# Fitting a nanobody to the mixed-charge surface of PaREP6

The binding site on PaREP6, a protein from Thermoprotei, poses an awkward chemical problem: acidic, basic and nonpolar side chains sit close together across its helices and loops. A binder residue that suits one neighbour has to live with the others.

Target sequence: MEEYLKELEKAREFRRRMADWKYIESRPEPLKTALKLLVETGDLWYSATMTGIPVDLLNEERIKAKIPLTVI

Starting nanobody (VHH): ELQLVESGGGLVQAGGSLTVSCAASGDISRYLSMGWSRQAPGKERELVAEISRGGDTEYADTVKGRFTISRDNAKNTLYLQMNSLKPEDTAMYYCAALSPRRTPDGDVHWGQGTQVTVSG

The two are predicted to dock like this:
């Protein structure tokens, strides 16, 4: 359990580091909020659902924002 | 389940070119995006290139201008054209597809990888 939580935190820090914050901050709501939620959670479907954004659109925005896919 | 099989890896001289391919067992047009990642010994896996269902592409800064991702939906195949190869590009290259649905096994499907080795 503790090792799993450490891996989640490492992945979140990686997303925070890689993300293009200039791009994210340029986006209108609710896209800005959705992208920030995605950085924190790494969960594309959750982030899209919570903000009412189609998952296709959020995935396009994720790529532009340079937010990496969560793996494993 | 989608199966992804990479091919085309090998040994190449620095400055050379190589195309790697990823054959999919199913309809790749249904996936939110596809991409290539690479992992060198002792390093973390890094995204190299990604292409969305809508055709938008992004590249790691380290490969921009040298690598080109493309796909052929009719052949269910993803490609990575690698030009001006450097020893630093040496890695196992993995094909990946982002699932159109949330699944118990995760959101990303991975291939087994193809080795690219750049000498010189």
């Amino acid at each position: 359990m503790e090792e799993y939580l450490k891996e989640l935190e490492k992945a979140r820090e990686f997303r925070r580091r890689m993300a293009d914050w200039k791009y994210i901050e340029s986006r209108p709501e609710p896209l800005k909020t959705a992208l920030k939620l995605l950085v924190e959670t790494g969960d594309l479907w959750y982030s899209a659902t919570m903000t009412g954004i189609p998952v296709d659109l959020l995935n396009e925005e994720r790529i532009k924002a340079k937010i990496p896919l969560t793996v494993i | 389940e989608l199966q992804l099989v990479e091919s085309g890896g090998g040994l190449v001289q620095a400055g050379g070119s190589l195309t790697v391919s990823c054959a999919a067992s199913g309809d790749i047009s249904r996936y939110l995006s596809m991409g290539w990642s690479r992992q060198a010994p002792g390093k973390e896996r890094e995204l190299v290139a990604e292409i969305s269902r809508g055709g938008d592409t992004e590249y790691a800064d380290t490969v921009k201008g040298r690598f080109t991702i493309s796909r052929d939906n009719a052949k269910n195949t993803l490609y990575l054209q690698m030009n001006s190869l450097k020893p630093e590009d040496t890695a196992m290259y993995y094909c990946a597809a982002l699932s159109p649905r949330r699944t118990p096994d995760g959101d990303v499907h991975w291939g087994q990888g193809t080795q690219v080795t750049v000498s010189g």

Every structure and every change in binding described here comes from a computer model, not from lab measurement. Each variant is compared with the parent sequence, meaning the best design so far. Numbering runs sequentially along each chain and follows no antibody scheme, and substitutions always belong to the binder.

## Charged positions in CDR2 and CDR3

The Arg53Asp variant is predicted to lose affinity for the target. In the parent sequence, Arg53 of CDR2 forms a salt bridge with target Asp56. Aspartate gives that up and puts a negative charge near target Glu60, so the likely cause is an attraction traded for a repulsion. Arginine stays.

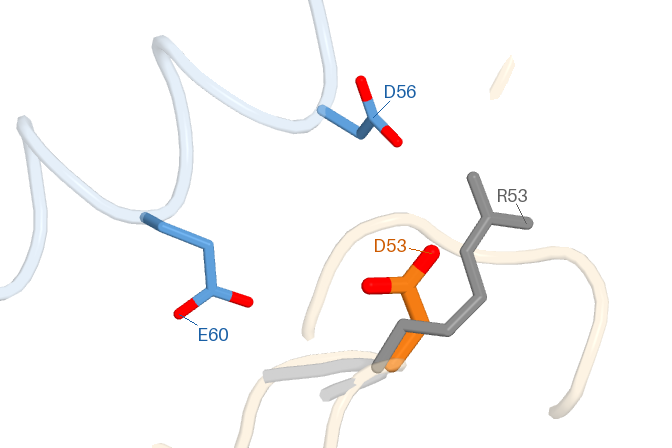
Arg53Asp beside target Asp56 and Glu60, with the old side chain in gray, the new one in orange and target residues in blue. Here and below, any dashes link polar atoms that lie close in one sampled model; the text goes by what most predictions agree on, which may be fewer bonds.

For modelled binding, Asp107Phe is inconsequential. This CDR3 aspartate only grazes target Trp45, whereas phenylalanine rests against both Trp45 and Asp43, and binder Pro100 gains a backbone hydrogen bond to the same tryptophan. The extra contact brings no clear benefit, and the substitution is not kept.

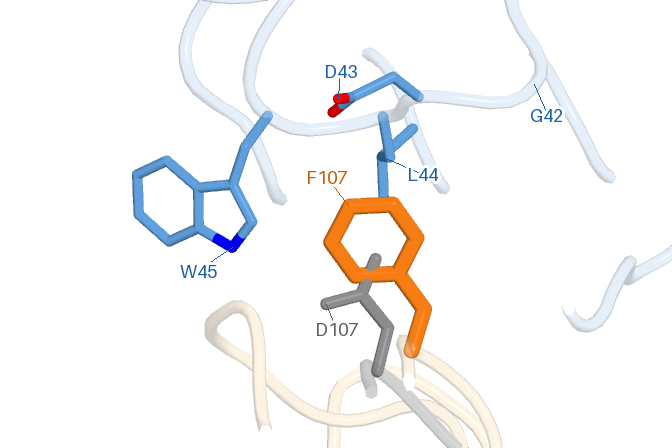
Asp107Phe with target Gly42, Asp43, Leu44 and Trp45.

Bottom line on Glu58Arg: predicted binding is essentially unaffected. CDR2 loses its salt bridge to target Lys66, and the arginine lies against target Ile63 while approaching the like charge of target Arg62. Binder Lys64 also ceases to sit near target Lys66. These gains and losses may roughly cancel, and the parent sequence stands.

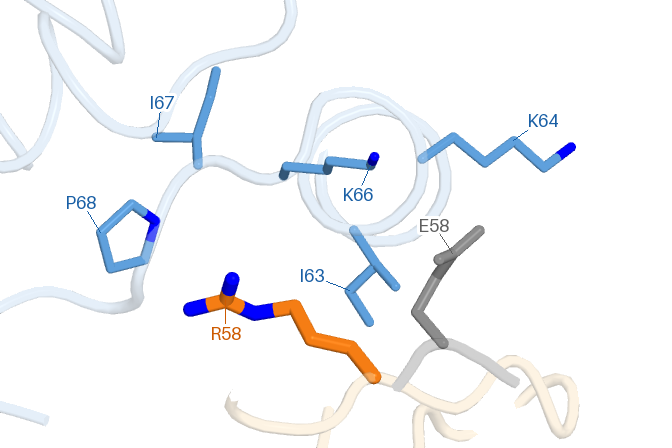
Glu58Arg with target Ile63, Lys64, Lys66, Ile67 and Pro68.

Modelling suggests that with Asp56Asn the binder gains a great deal of affinity. The binder's Asp56, in CDR2, sits close to target Glu60, acid against acid. Asparagine is nearly the same size but neutral, and it hydrogen-bonds to that glutamate while leaning on target Lys64. Elsewhere, binder Ser37 bonds to the backbone of target Ile72, and binder Val108 and Trp110 meet target Val71 and Ile72, respectively. Turning a repulsion into a hydrogen bond is probably the main benefit. This variant becomes the parent sequence.

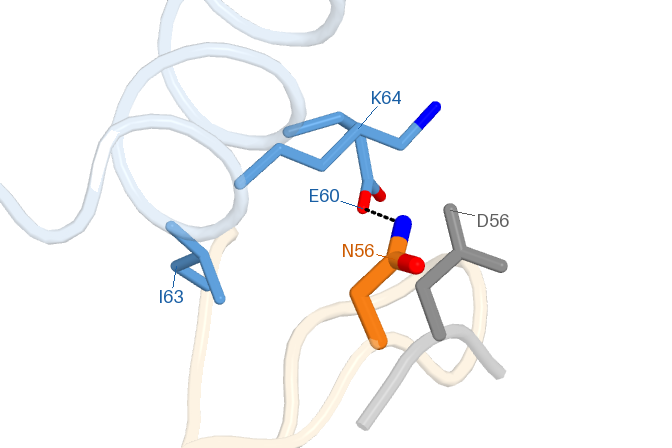
Asp56Asn with target Glu60, Ile63 and Lys64.

In the modelled complex, Glu50Gln is an affinity-reducing change. Glu50 of CDR2 forms a salt bridge with target Arg62 and touches target Ile63. Glutamine keeps the packing but offers the arginine only a neutral hydrogen bond, and binder Ser37 and Trp110 let go of target Ile72. Since the two side chains are so similar in shape, the charge itself seems to matter, and glutamate stays.

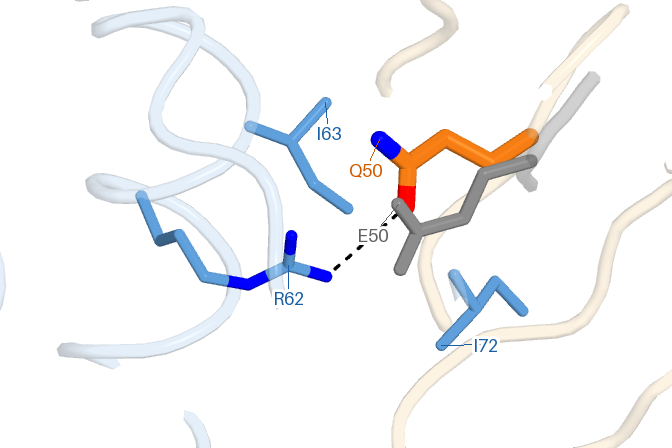
Glu50Gln with target Arg62, Ile63 and Ile72.

The predicted affinity conferred by Arg102His about equals that of the parent sequence. Arg102 in CDR3 pairs with target Asp43 and lies against target Trp45, while histidine keeps only the tryptophan contact. The salt bridge apparently adds little, as is common where water competes for the charges. The substitution is not carried forward.

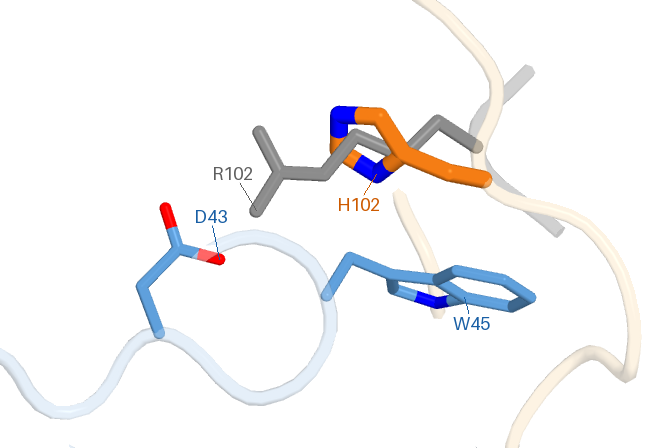
Arg102His with target Asp43 and Trp45.

## CDR2 along the acidic stretch of the helix

The Ser52Lys variant is expected to lose much of its affinity. Ser52 of CDR2 hydrogen-bonds to target Glu60, but with lysine the model cannot settle on a reliable complex, so there are no new contacts to interpret. One plausible reading is that a long side chain does not fit here, however attractive its charge looks beside a glutamate. Serine is retained.

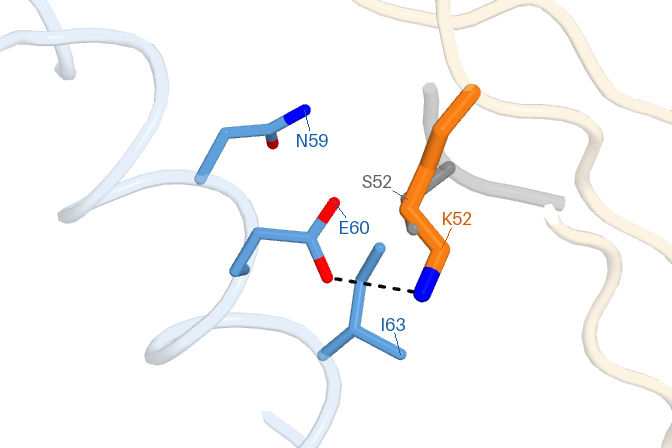
Ser52Lys with target Asn59, Glu60 and Ile63.

For predicted binding, Arg53Lys is beneficial. Both residues form a salt bridge with target Asp56, so the contacts do not explain the difference. Lysine's smaller charged group may simply sit more comfortably. Lys53 joins Asn56 in the parent sequence.

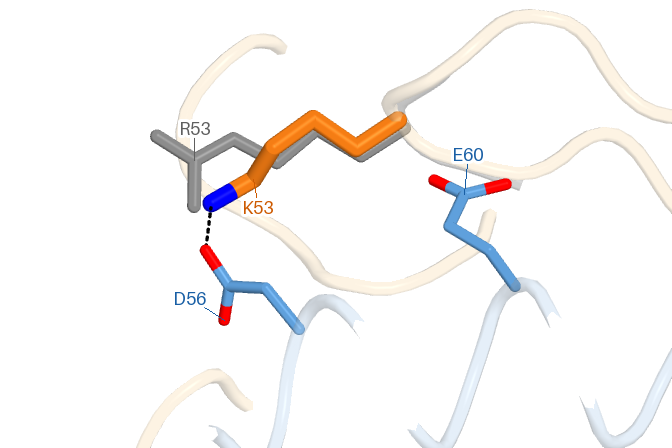
Arg53Lys with target Asp56 and Glu60.

## Around target Trp45 and Glu60

The verdict on Arg102Pro: computed binding is about the same. Proline still contacts target Trp45 but cannot pair with target Asp43. As with histidine, the salt bridge looks dispensable, and CDR3 even tolerates a constrained backbone here. With nothing gained, arginine remains.

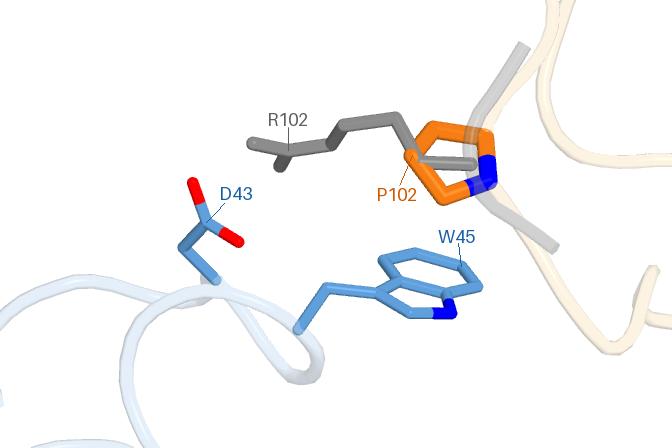
Arg102Pro with target Asp43 and Trp45.

Modelling suggests that upon Asn56Asp the binder loses affinity heavily. Restoring aspartate replaces the hydrogen bond to target Glu60 with a meeting of like charges, although it also makes a salt bridge to target Lys64. Binder Trp110 takes over from Val108 against target Val71. The new salt bridge evidently fails to compensate, which supports the idea that the glutamate dictates what belongs here. Asparagine stays.

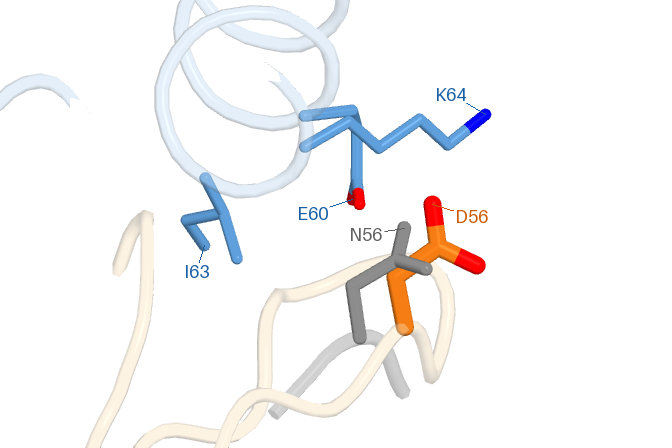
Asn56Asp with target Glu60, Ile63 and Lys64.

In the computed complex, Arg101Lys is an affinity-neutral change. Either side chain at this CDR3 position only brushes target Trp45, so a swap that preserves charge probably has little to act on. The parent sequence is unchanged.

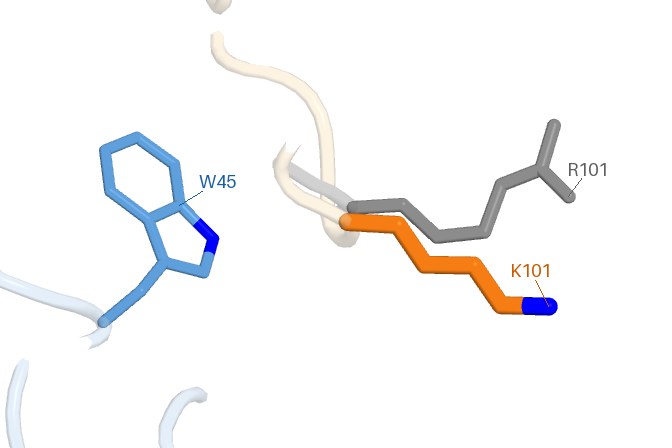
Arg101Lys with target Trp45.

The predicted affinity conferred by Ser52Asn trails far behind that of the parent sequence. Asparagine still hydrogen-bonds to target Glu60, but the binder shifts on the target. Binder Lys53 loses its salt bridge to target Asp56, binder Gly54 its backbone bond to target Glu60, and binder Leu32 its packing against target Asn59.

New contacts appear, from binder Glu44 to target Phe14 and Arg17 and from binder Glu58 to target Ile63, but they do not make up the loss. Taken with the lysine result, this suggests that position 52 has room only for something small. Serine stays.

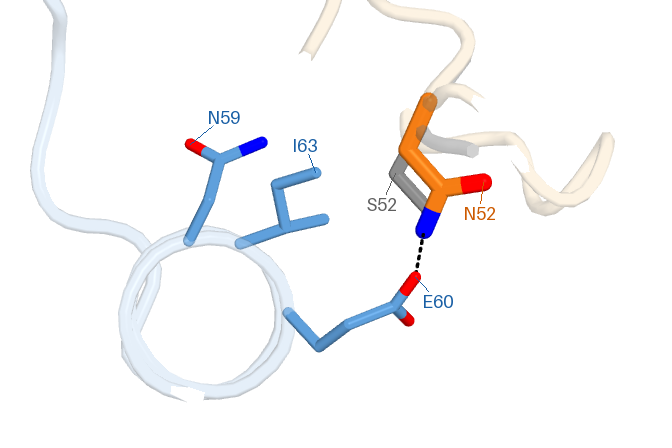
Ser52Asn with target Asn59, Glu60 and Ile63.

The Arg102Tyr variant is expected to keep the affinity of the parent sequence, and is not adopted. Tyrosine lies against target Trp45 without the salt bridge to target Asp43. Arginine, histidine, proline and tyrosine all touch the tryptophan and fare alike, so the position seems undemanding about chemistry.

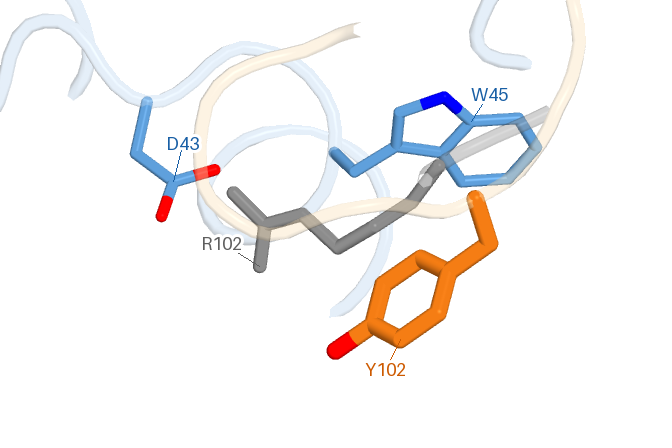
Arg102Tyr with target Asp43 and Trp45.

## The surface between target Leu44 and Asn59

For modelled binding, Leu32Phe is very harmful. Leu32 of CDR1 nestles against target Val55, Asp56 and Asn59, with a backbone hydrogen bond to the last. Phenylalanine keeps all of these and also reaches target Trp45, so the contacts alone do not account for the loss. The larger, rigid ring may fit the space poorly. Leucine is retained.

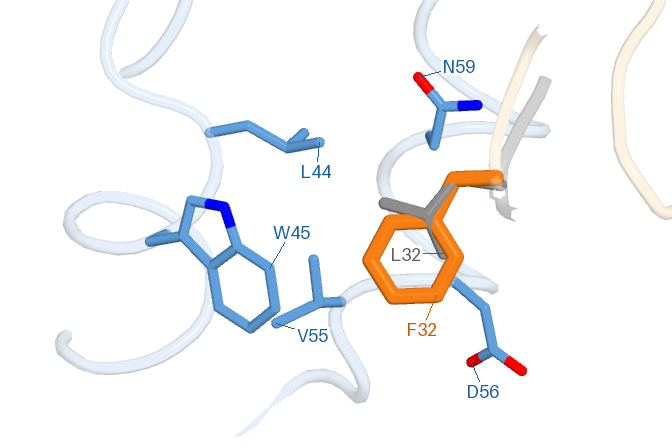
Leu32Phe with target Leu44, Trp45, Val55, Asp56 and Asn59.

Bottom line on Asp107Gln: no real change in predicted binding. In this parent sequence the aspartate has no consistent partner, and glutamine only skims target Asp43, Leu44 and Trp45. Together with the phenylalanine result, that points to a peripheral position, and it is left as it is.

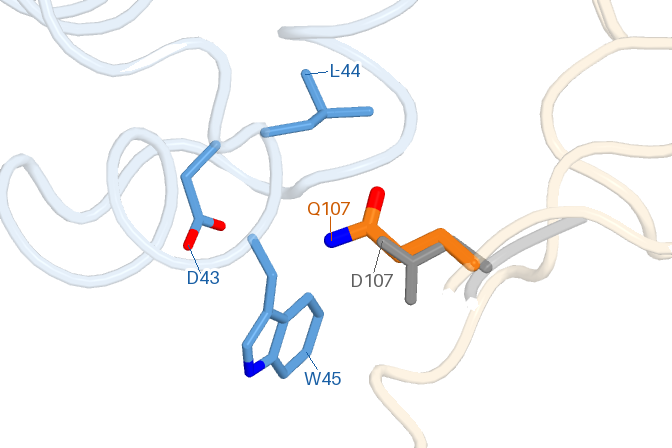
Asp107Gln with target Asp43, Leu44 and Trp45.

Modelling indicates that with Leu32Asn the binder suffers a large loss of affinity. Asparagine keeps the backbone bond and the packing at target Asn59 but no longer covers target Val55 and Asp56. A new contact between binder Val108 and target Ile72 does not rescue it. Since both a polar and a bulkier residue do badly, leucine probably supplies a particular nonpolar shape, and it stays.

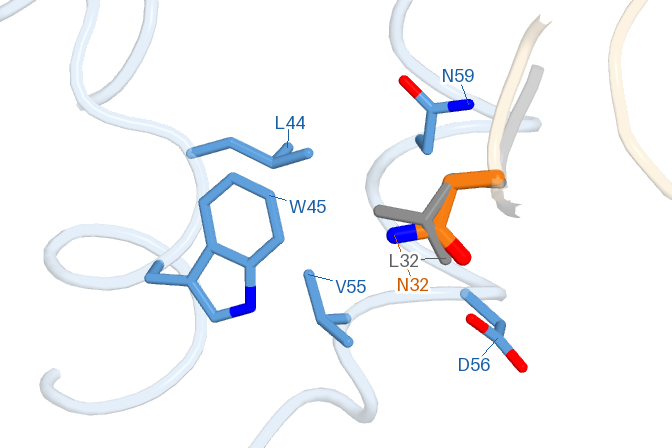
Leu32Asn with target Leu44, Trp45, Val55, Asp56 and Asn59.

## The helix end and adjoining loop

In the predicted complex, Glu58Leu is an affinity-enhancing change. The salt bridge to target Lys66 gives way to packing against that lysine and target Ile63, and binder Lys64 no longer sits near the lysine's charge. Binder Lys53 gains a backbone hydrogen bond to target Glu60, while framework Glu44 pairs with target Lys10, albeit near target Glu7.

Arginine at position 58 also reaches target Ile63 without helping, so the advantage may lie in making that contact with no charge attached. Leu58 enters the parent sequence.

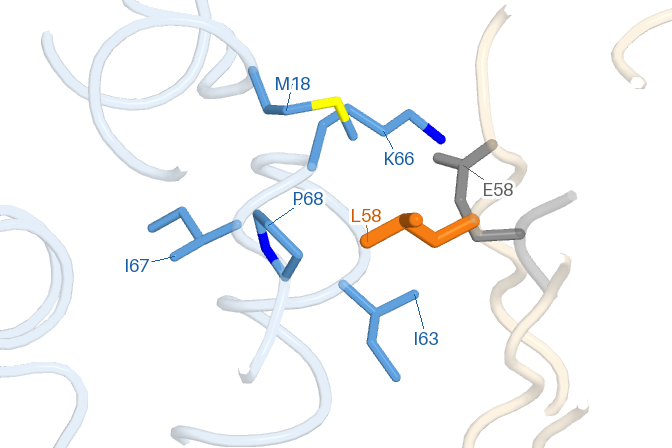
Glu58Leu with target Met18, Ile63, Lys66, Ile67 and Pro68.

The computed affinity conferred by Ser33Glu falls far short of that of the parent sequence. Ser33 of CDR1 hydrogen-bonds to target Asn59. Glutamate keeps that bond, adds a salt bridge to target Arg62 and touches target Leu69, while binder Ser52 replaces Glu50 against target Ile63. These contacts do not obviously explain the loss. Perhaps a larger, charged group is costly to bury, or it competes with binder Glu50 for the same arginine. Serine stays.

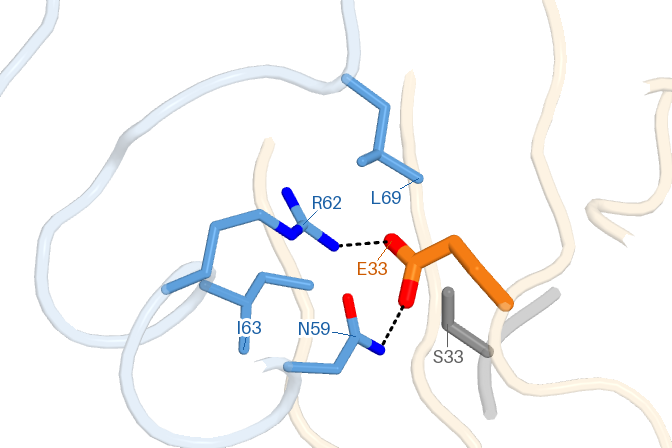
Ser33Glu with target Asn59, Arg62, Ile63 and Leu69.

## The whole interface

The best design is Arg53Lys+Asp56Asn+Glu58Leu. It is predicted to bind far better than the starting nanobody, and its interface is modelled with confidence.

Final sequence: ELQLVESGGGLVQAGGSLTVSCAASGDISRYLSMGWSRQAPGKERELVAEISKGGNTLYADTVKGRFTISRDNAKNTLYLQMNSLKPEDTAMYYCAALSPRRTPDGDVHWGQGTQVTVSG

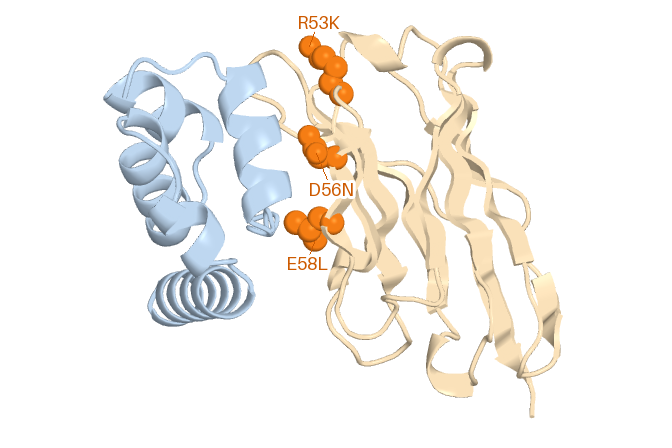
The final complex, with the target in pale blue, the binder in pale orange and the side chains that differ from the start as orange spheres.

The predictions favor a binder that holds the target from Val55 to Lys66 with CDR1 and CDR2. In CDR1, that means leucine at 32 and a small hydrogen-bonding serine at 33. In CDR2, it means an acid at 50 for target Arg62, serine at 52 and a neutral amide at 56 for target Glu60, a positive charge at 53 (preferably lysine) for target Asp56, and nonpolar leucine at 58 against target Ile63 and Lys66. CDR3 positions 101, 102 and 107 tolerate every substitution tried but reward none.

The predictions disfavor acids at binder positions 53 and 56, a neutral amide at 50, larger side chains at 33 or 52, and an aromatic or polar replacement at 32. On this surface, an added salt bridge is a poor guide unless the side chain also suits the space and the neighbouring charges.